Engineer: The target is a bacterial C-methyltransferase domain-containing protein, possibly just one domain of it: MREFEMAIDSDAPYAVFRDNIERIRLDLTTFLQKAKAEGKVVHGYGASTKGSTTLQFCNVTPDLVPFIADRNPVKWGSYTIGTHIKIISEEESRAAKPDYYLVLPWHFMPEFLKRETDFLARGGKFVVPMPQVHLVG

The starting nanobody, numbered sequentially along its chain, is: QVQLVETGGGLVQPGGSLRLSCTASGFIFDDDYMTWYRQAPGKQRELVAVIRLRDGAANYTDSVRGRFTISRDNTKNMVYLQMNSLKPEDTAVYYCNVMGDNSWGQGTQVTVSS

Predicted starting complex, target first:
Amino acid sequence: MREFEMAIDSDAPYAVFRDNIERIRLDLTTFLQKAKAEGKVVHGYGASTKGSTTLQFCNVTPDLVPFIADRNPVKWGSYTIGTHIKIISEEESRAAKPDYYLVLPWHFMPEFLKRETDFLARGGKFVVPMPQVHLVG
Amino acid sequence: QVQLVETGGGLVQPGGSLRLSCTASGFIFDDDYMTWYRQAPGKQRELVAVIRLRDGAANYTDSVRGRFTISRDNTKNMVYLQMNSLKPEDTAVYYCNVMGDNSWGQGTQVTVSS
């Protein structure tokens, strides 16, 4: 979100925090660019305020992640703030058969694993950006 | 701006067939998905079928799989929905759209009388 105060730039905890954020951004960007180059499709999973902040920090663009799936019908057809990614229903997203889901509200991973059984059976993988970019599935 | 016109609806007996057409005016990218939706009276609009324009990869909701076929003709900017073995529960207004867009056409009424 916002930087921690810039007044303390030599402390090891601040440097570690900054390096972790930049590493996540680099790793996610690298993964998404590779997926696109391989003809793989990535959708976001779960539109939220926290997730929008993650997308902005990582400079995720619609050409890399064209849609975000969300359960709330009020959000369908709108766009994420700052990143301009279309929000669609979970049913639309499943029908498009993405190869990866980029998980934004990762606290709910156990529910997502139970809910997306057909996706997992097809070899689909969840991409979880925090605490570091990793695959689940 | 993309404008969509749905045609081909009508009245048909159970077990019958209809072919819906979606004519797009405006530019549609080959990475886009075109979708058919339907809305029965008093119900929410629901997904029916999806097709990726780049390669024609198609998918369907379970209630229509095996009975409906989505196809496209990129040279004419047209998308079709072939509906076979129609049932009374298929009665609805059918809409096509670019997936994720909020702009809707008038739709085309399909009525399957029992």

Analyst: The structures are model-generated and the binding effects are predicted from them, so nothing here is measured.

Engineer: The first step is Y to R at position 33, in the binder's CDR1, where the tyrosine rests against the target's F67 and A96. Is this predicted to weaken binding?

Analyst: Yes, severely. No reliable bound arrangement emerges. A flexible, charged arginine probably makes a poor substitute for a broad ring on that nonpolar patch. The starting sequence remains the working design.

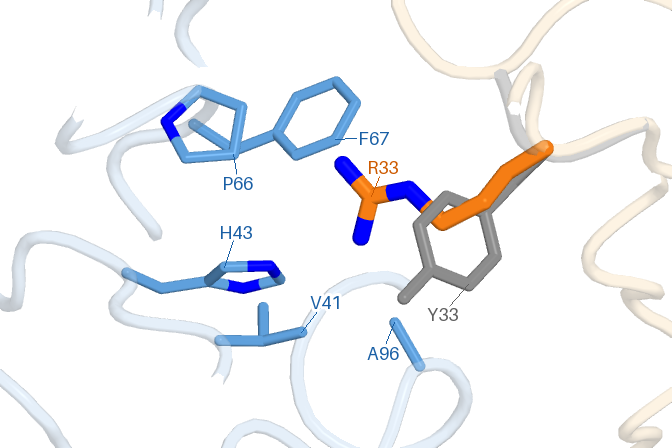
Y to R at position 33, overlaid on the earlier pose near V41, H43, P66, F67 and A96, with the old side chain gray, the new one orange and target residues blue. In every panel, a dashed line is a polar contact in that particular model; the text counts only contacts that most of the models share.

Engineer: In CDR3, M99 lies against the target's F67 and E92. Does predicted binding get worse or better with M to D at position 99?

Analyst: Much worse, most likely, with no credible placement on the target. Aspartate presumably gives up methionine's nonpolar reach while bringing negative charge close to E92. We keep methionine.

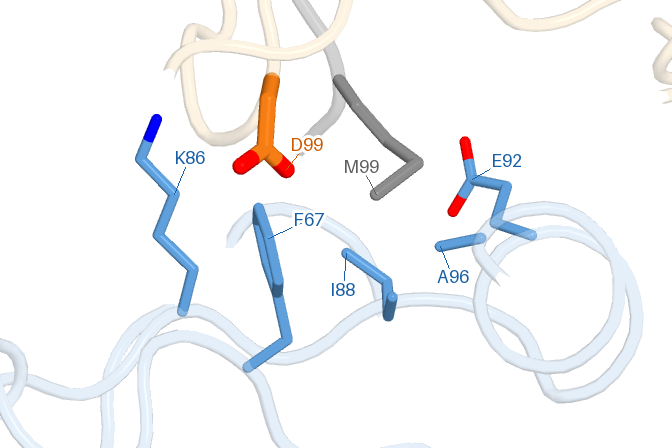
M to D at position 99, overlaid on the earlier pose near target F67, K86, I88, E92 and A96.

Engineer: Its neighbour G100 only grazes the target's G77, K86, I88 and E92. Is G to V at position 100 predicted to improve on the working design?

Analyst: No, it is a big setback, and the complex becomes uncertain. A branched side chain may not fit, or the loop may need a backbone shape that glycine adopts more easily. Glycine stays.

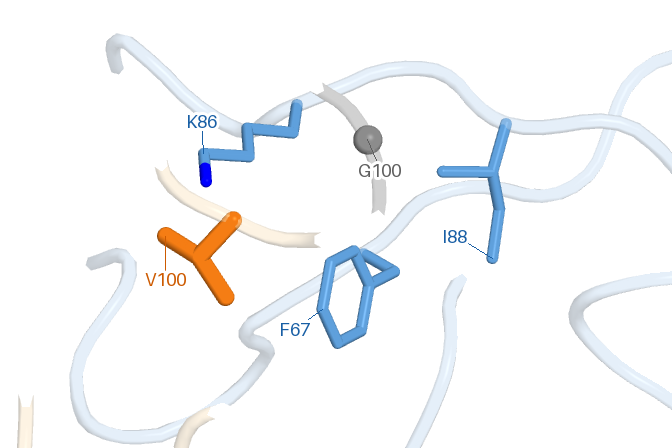
G to V at position 100, overlaid on the earlier pose near target F67, K86 and I88.

Engineer: R52 in CDR2 just brushes the target's V41. Which way does predicted binding move with R to K at position 52?

Analyst: Neither way, to any clear degree. Lysine keeps the positive charge and the same glancing contact, suggesting that little depends on which basic residue sits here. We retain arginine.

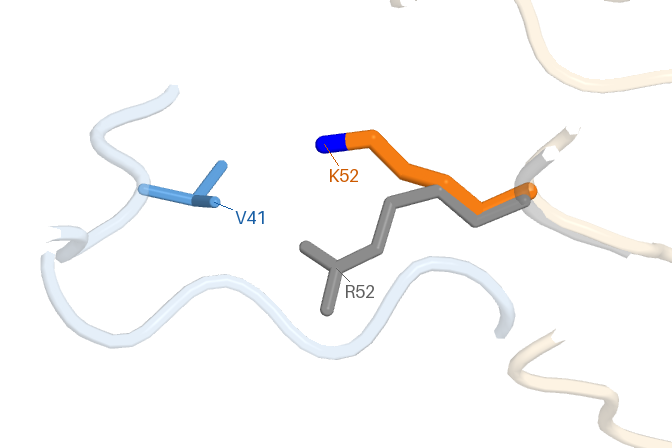
R to K at position 52, beside target V41.

Engineer: N59, also in CDR2, nestles against the target's A95 and hydrogen-bonds to its backbone. Is complex formation favoured or disfavoured by N to Q at position 59?

Analyst: Strongly disfavoured in the prediction, which finds no dependable binding arrangement. Glutamine offers the same amide one carbon farther out, so the bond may demand a precise reach. Asparagine stays.

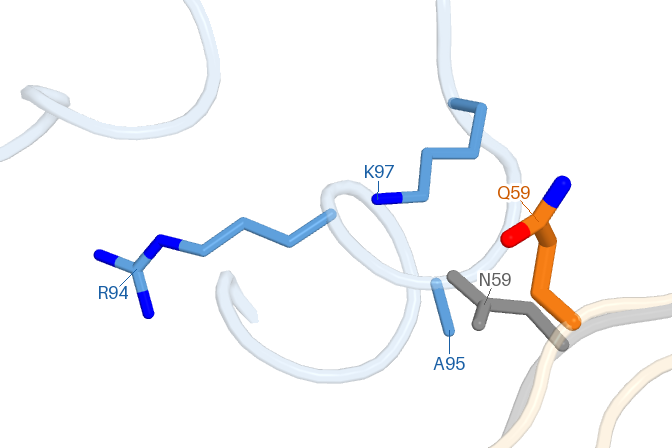
N to Q at position 59, near target R94, A95 and K97.

Engineer: Back to M99 and its contacts with the target's F67 and E92. Is the binder improved by M to N at position 99?

Analyst: It appears not; predicted binding falls sharply, with no convincing complex. Asparagine is neutral, so charge alone is unlikely to explain the aspartate result. Both are short and polar, which points to the value of the long, greasy methionine we keep.

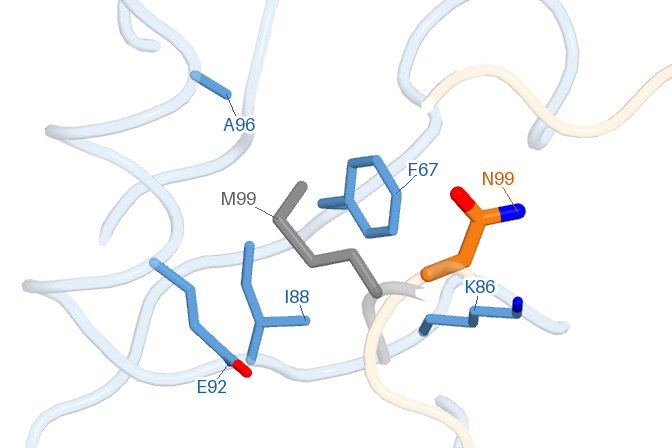
M to N at position 99, overlaid on the earlier pose near target F67, K86, I88, E92 and A96.

Engineer: Does N to F at position 59, replacing the amide that bonds to the target's A95, weaken predicted binding?

Analyst: Yes, greatly. The nanobody has no trustworthy placement. Phenylalanine's side chain cannot make that hydrogen bond and may be too bulky as well. The working design is unchanged.

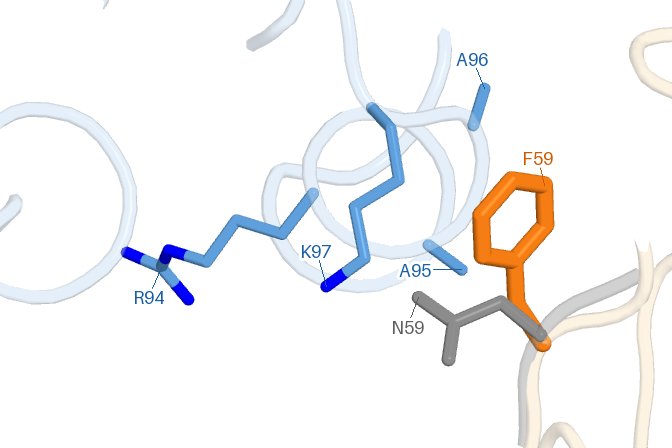
N to F at position 59, near target R94, A95, A96 and K97.

Engineer: Next is Y to W at position 33, changing the ring that meets the target's F67 and A96. Is binding expected to get worse or better?

Analyst: Better, most likely. Tryptophan keeps both contacts. Elsewhere, the binder's M99 gains contact with target I88, and G100 forms a backbone-to-backbone hydrogen bond with target G77. The larger ring may help seat CDR3 against the target. This becomes the working design.

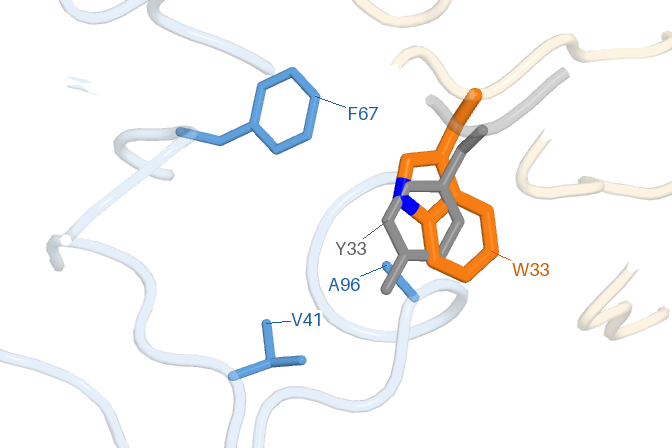
Y to W at position 33, near target V41, F67 and A96.

Engineer: With W33 in place, N59 still touches and hydrogen-bonds to the target's A95. Is N to D at position 59 a predicted improvement?

Analyst: No, a step backward. Aspartate still touches A95 and gains a salt bridge with target K97, but the backbone hydrogen bond disappears. It has asparagine's size without its ability to donate a hydrogen bond, and the new charge pairing apparently cannot compensate. We keep N59.

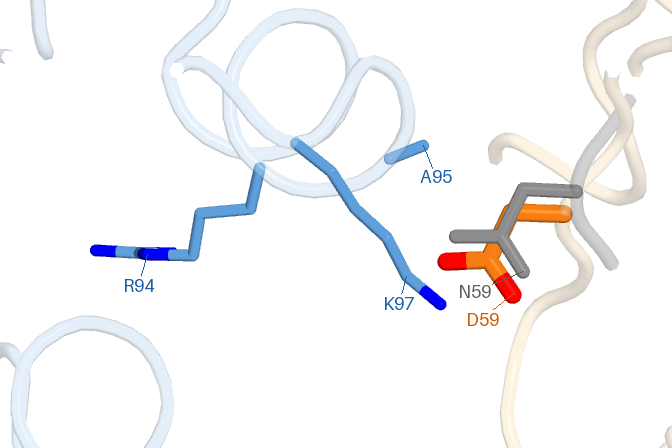
N to D at position 59, near target R94, A95 and K97.

Engineer: Take N to Y at position 59, again replacing the partner of target A95. In which direction does predicted binding go?

Analyst: Steeply downward, leaving no reliable complex. Tyrosine can donate a hydrogen bond, but from the far end of a large ring. Together, the variants suggest a need for both short reach and a donor, so asparagine stays.

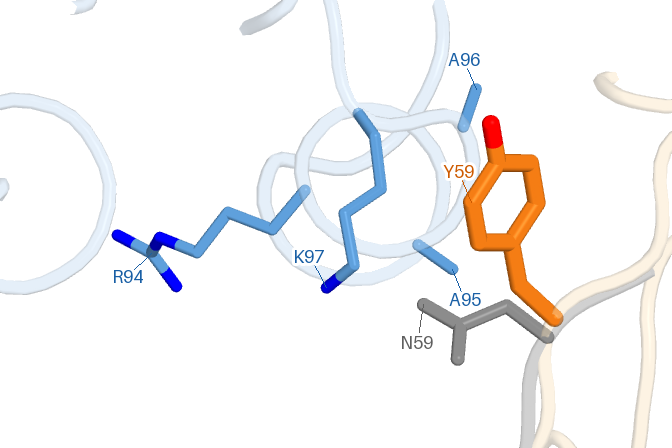
N to Y at position 59, near target R94, A95, A96 and K97.

Engineer: The backbone of G100 now hydrogen-bonds to the target's G77 backbone and to E92. Is the modelled complex favoured or disfavoured by G to N at position 100?

Analyst: Heavily disfavoured, and its arrangement is unresolved. A polar side chain does not rescue what valine disrupted, perhaps because the backbone must approach the target so closely. We retain glycine.

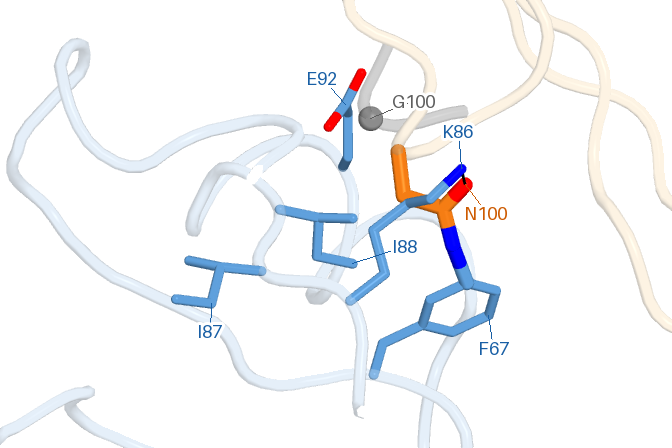
G to N at position 100, near target F67, K86, I87, I88 and E92.

Engineer: W33 covers the target's F67 and A96. Is the binder improved by W to A at position 33?

Analyst: It appears not; predicted binding worsens drastically, with no believable placement. A lone methyl group probably leaves most of that patch uncovered. Tryptophan stays.

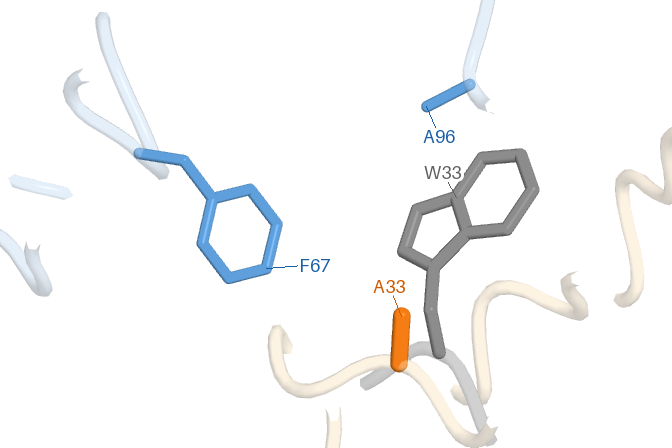
W to A at position 33, near target F67 and A96.

Engineer: Does W to F at position 33, putting a smaller ring against the same two target residues, weaken predicted binding?

Analyst: Yes, by a wide margin. Phenylalanine still touches F67 and A96, but CDR3 loses three links to the target: G100's backbone bond with G77, D101's salt bridge with K86, and N102's hydrogen bond to the W76 backbone. This ring seems to influence how the neighbouring loop sits, although the contacts do not show how. We keep W33.

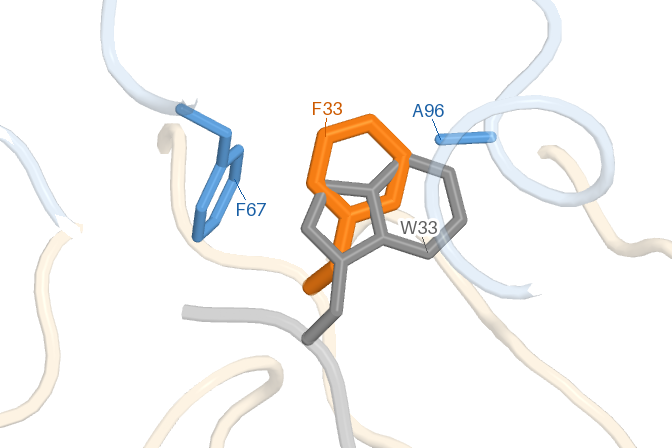
W to F at position 33, near target F67 and A96.

Engineer: What about W to M at position 33, at that same contact with F67 and A96? Worse or better?

Analyst: Most likely far worse; the prediction settles on no dependable complex. Being nonpolar seems insufficient. Tryptophan and tyrosine, which fare best, both combine a broad ring with a polar group, though neither shows a hydrogen bond to the target. W33 remains.

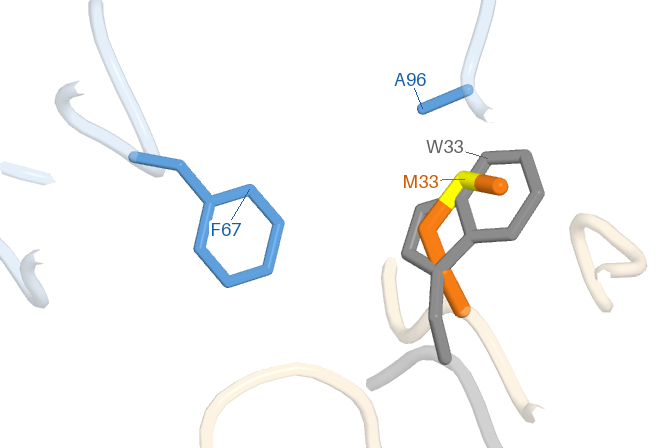
W to M at position 33, near target F67 and A96.

Engineer: N102 in CDR3 hydrogen-bonds to the backbone of the target's W76. Is N to Y at position 102 predicted to improve on the working design?

Analyst: Yes, it is an improvement. Tyrosine lies against target W76, G77 and E92 and hydrogen-bonds to both E92 and the S89 backbone. The binder's M99 also reaches A96. In exchange, W33 loses contact with F67, M99 loses a backbone bond to K86, and G100 loses its bond with G77. A ring that covers surface while anchoring its hydroxyl probably outweighs those losses. Y102 joins W33 in the working design.

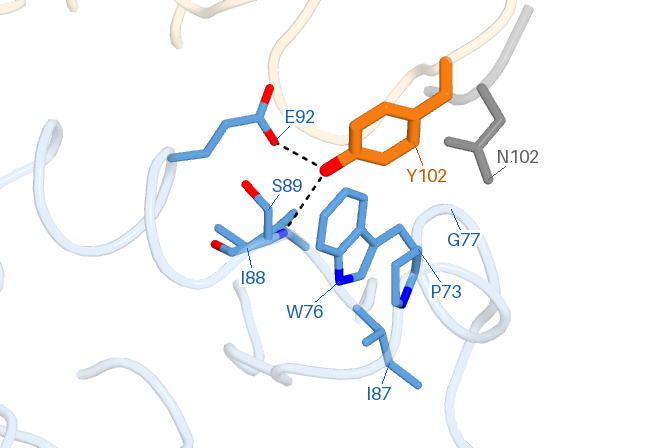
N to Y at position 102, near target P73, W76, G77, I87, I88, S89 and E92.

Engineer: T35 in CDR1 makes only marginal contact with the target's E92. Which way does predicted binding shift with T to I at position 35?

Analyst: Downward: it deteriorates. Isoleucine presses against E92 and the binder's L47 gains contact with A95, but N59 no longer sits snugly against A95, nor M99 against A96. Extra nonpolar bulk beside the glutamate may nudge the target helix out of its fit. Threonine stays.

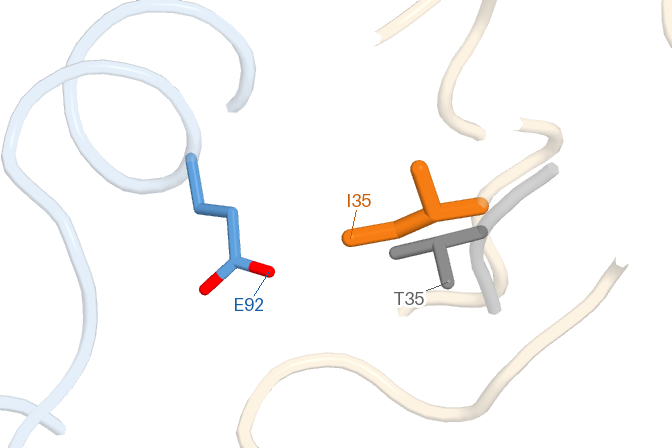
T to I at position 35, beside target E92.

Engineer: G100 still bonds through its backbone to the target's E92. Is complex formation favoured or disfavoured by G to Y at position 100?

Analyst: Strongly disfavoured, according to the prediction, with no credible bound arrangement. As with valine and asparagine, crowding or lost backbone freedom is the likely cause. Glycine stays.

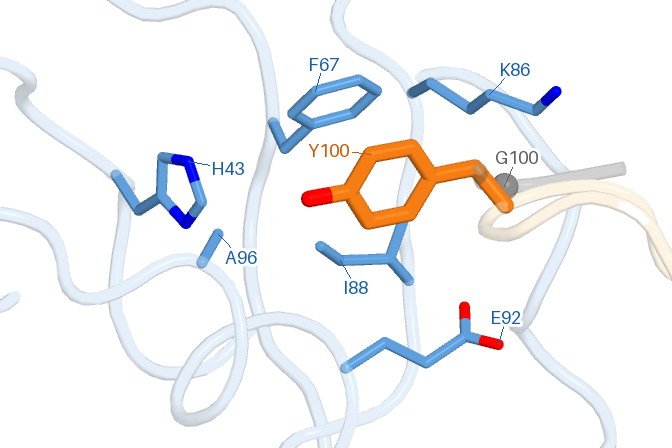
G to Y at position 100, near target H43, F67, K86, I88, E92 and A96.

Engineer: Which design comes out best overall?

Analyst: The one with two mutations, Y to W at position 33 and N to Y at position 102. It is predicted to bind far better than the start, with moderate confidence in its interface: QVQLVETGGGLVQPGGSLRLSCTASGFIFDDDWMTWYRQAPGKQRELVAVIRLRDGAANYTDSVRGRFTISRDNTKNMVYLQMNSLKPEDTAVYYCNVMGDYSWGQGTQVTVSS

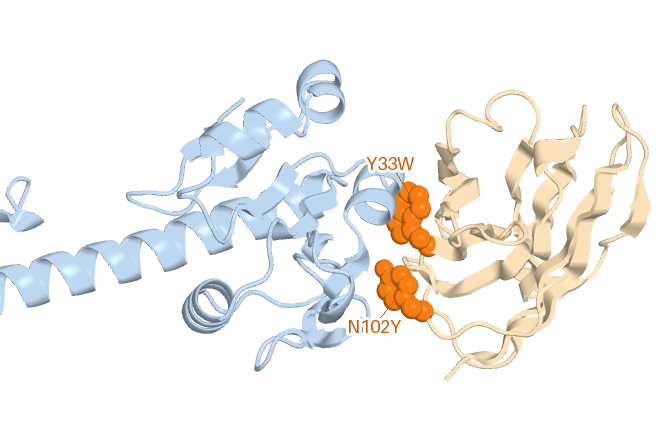
The whole final complex, with the target pale blue, the binder pale orange and the side chains that differ from the start as orange spheres.

Engineer: What does this target want from a binder?

Analyst: The predictions favour close coverage of the target helix bearing E91, E92, A95 and A96, along with nearby F67, I88 and W76. Target E92 is the hub, accepting hydrogen bonds from the binder's Y37, G100 backbone and Y102. The binder's L47 rests on E91 and E92, and V50 on A95, though neither they nor Y37 were varied.

On the binder, the predictions favour tryptophan's broad ring at 33, asparagine's short hydrogen-bond donor at 59, methionine's long nonpolar chain at 99, glycine at 100, and tyrosine's ring and hydroxyl at 102. Position 52 accepts arginine or lysine. They argue against smaller or flexible replacements at 33, added nonpolar bulk at 35, longer or acidic side chains at 59, short polar ones at 99, and giving position 100 a side chain.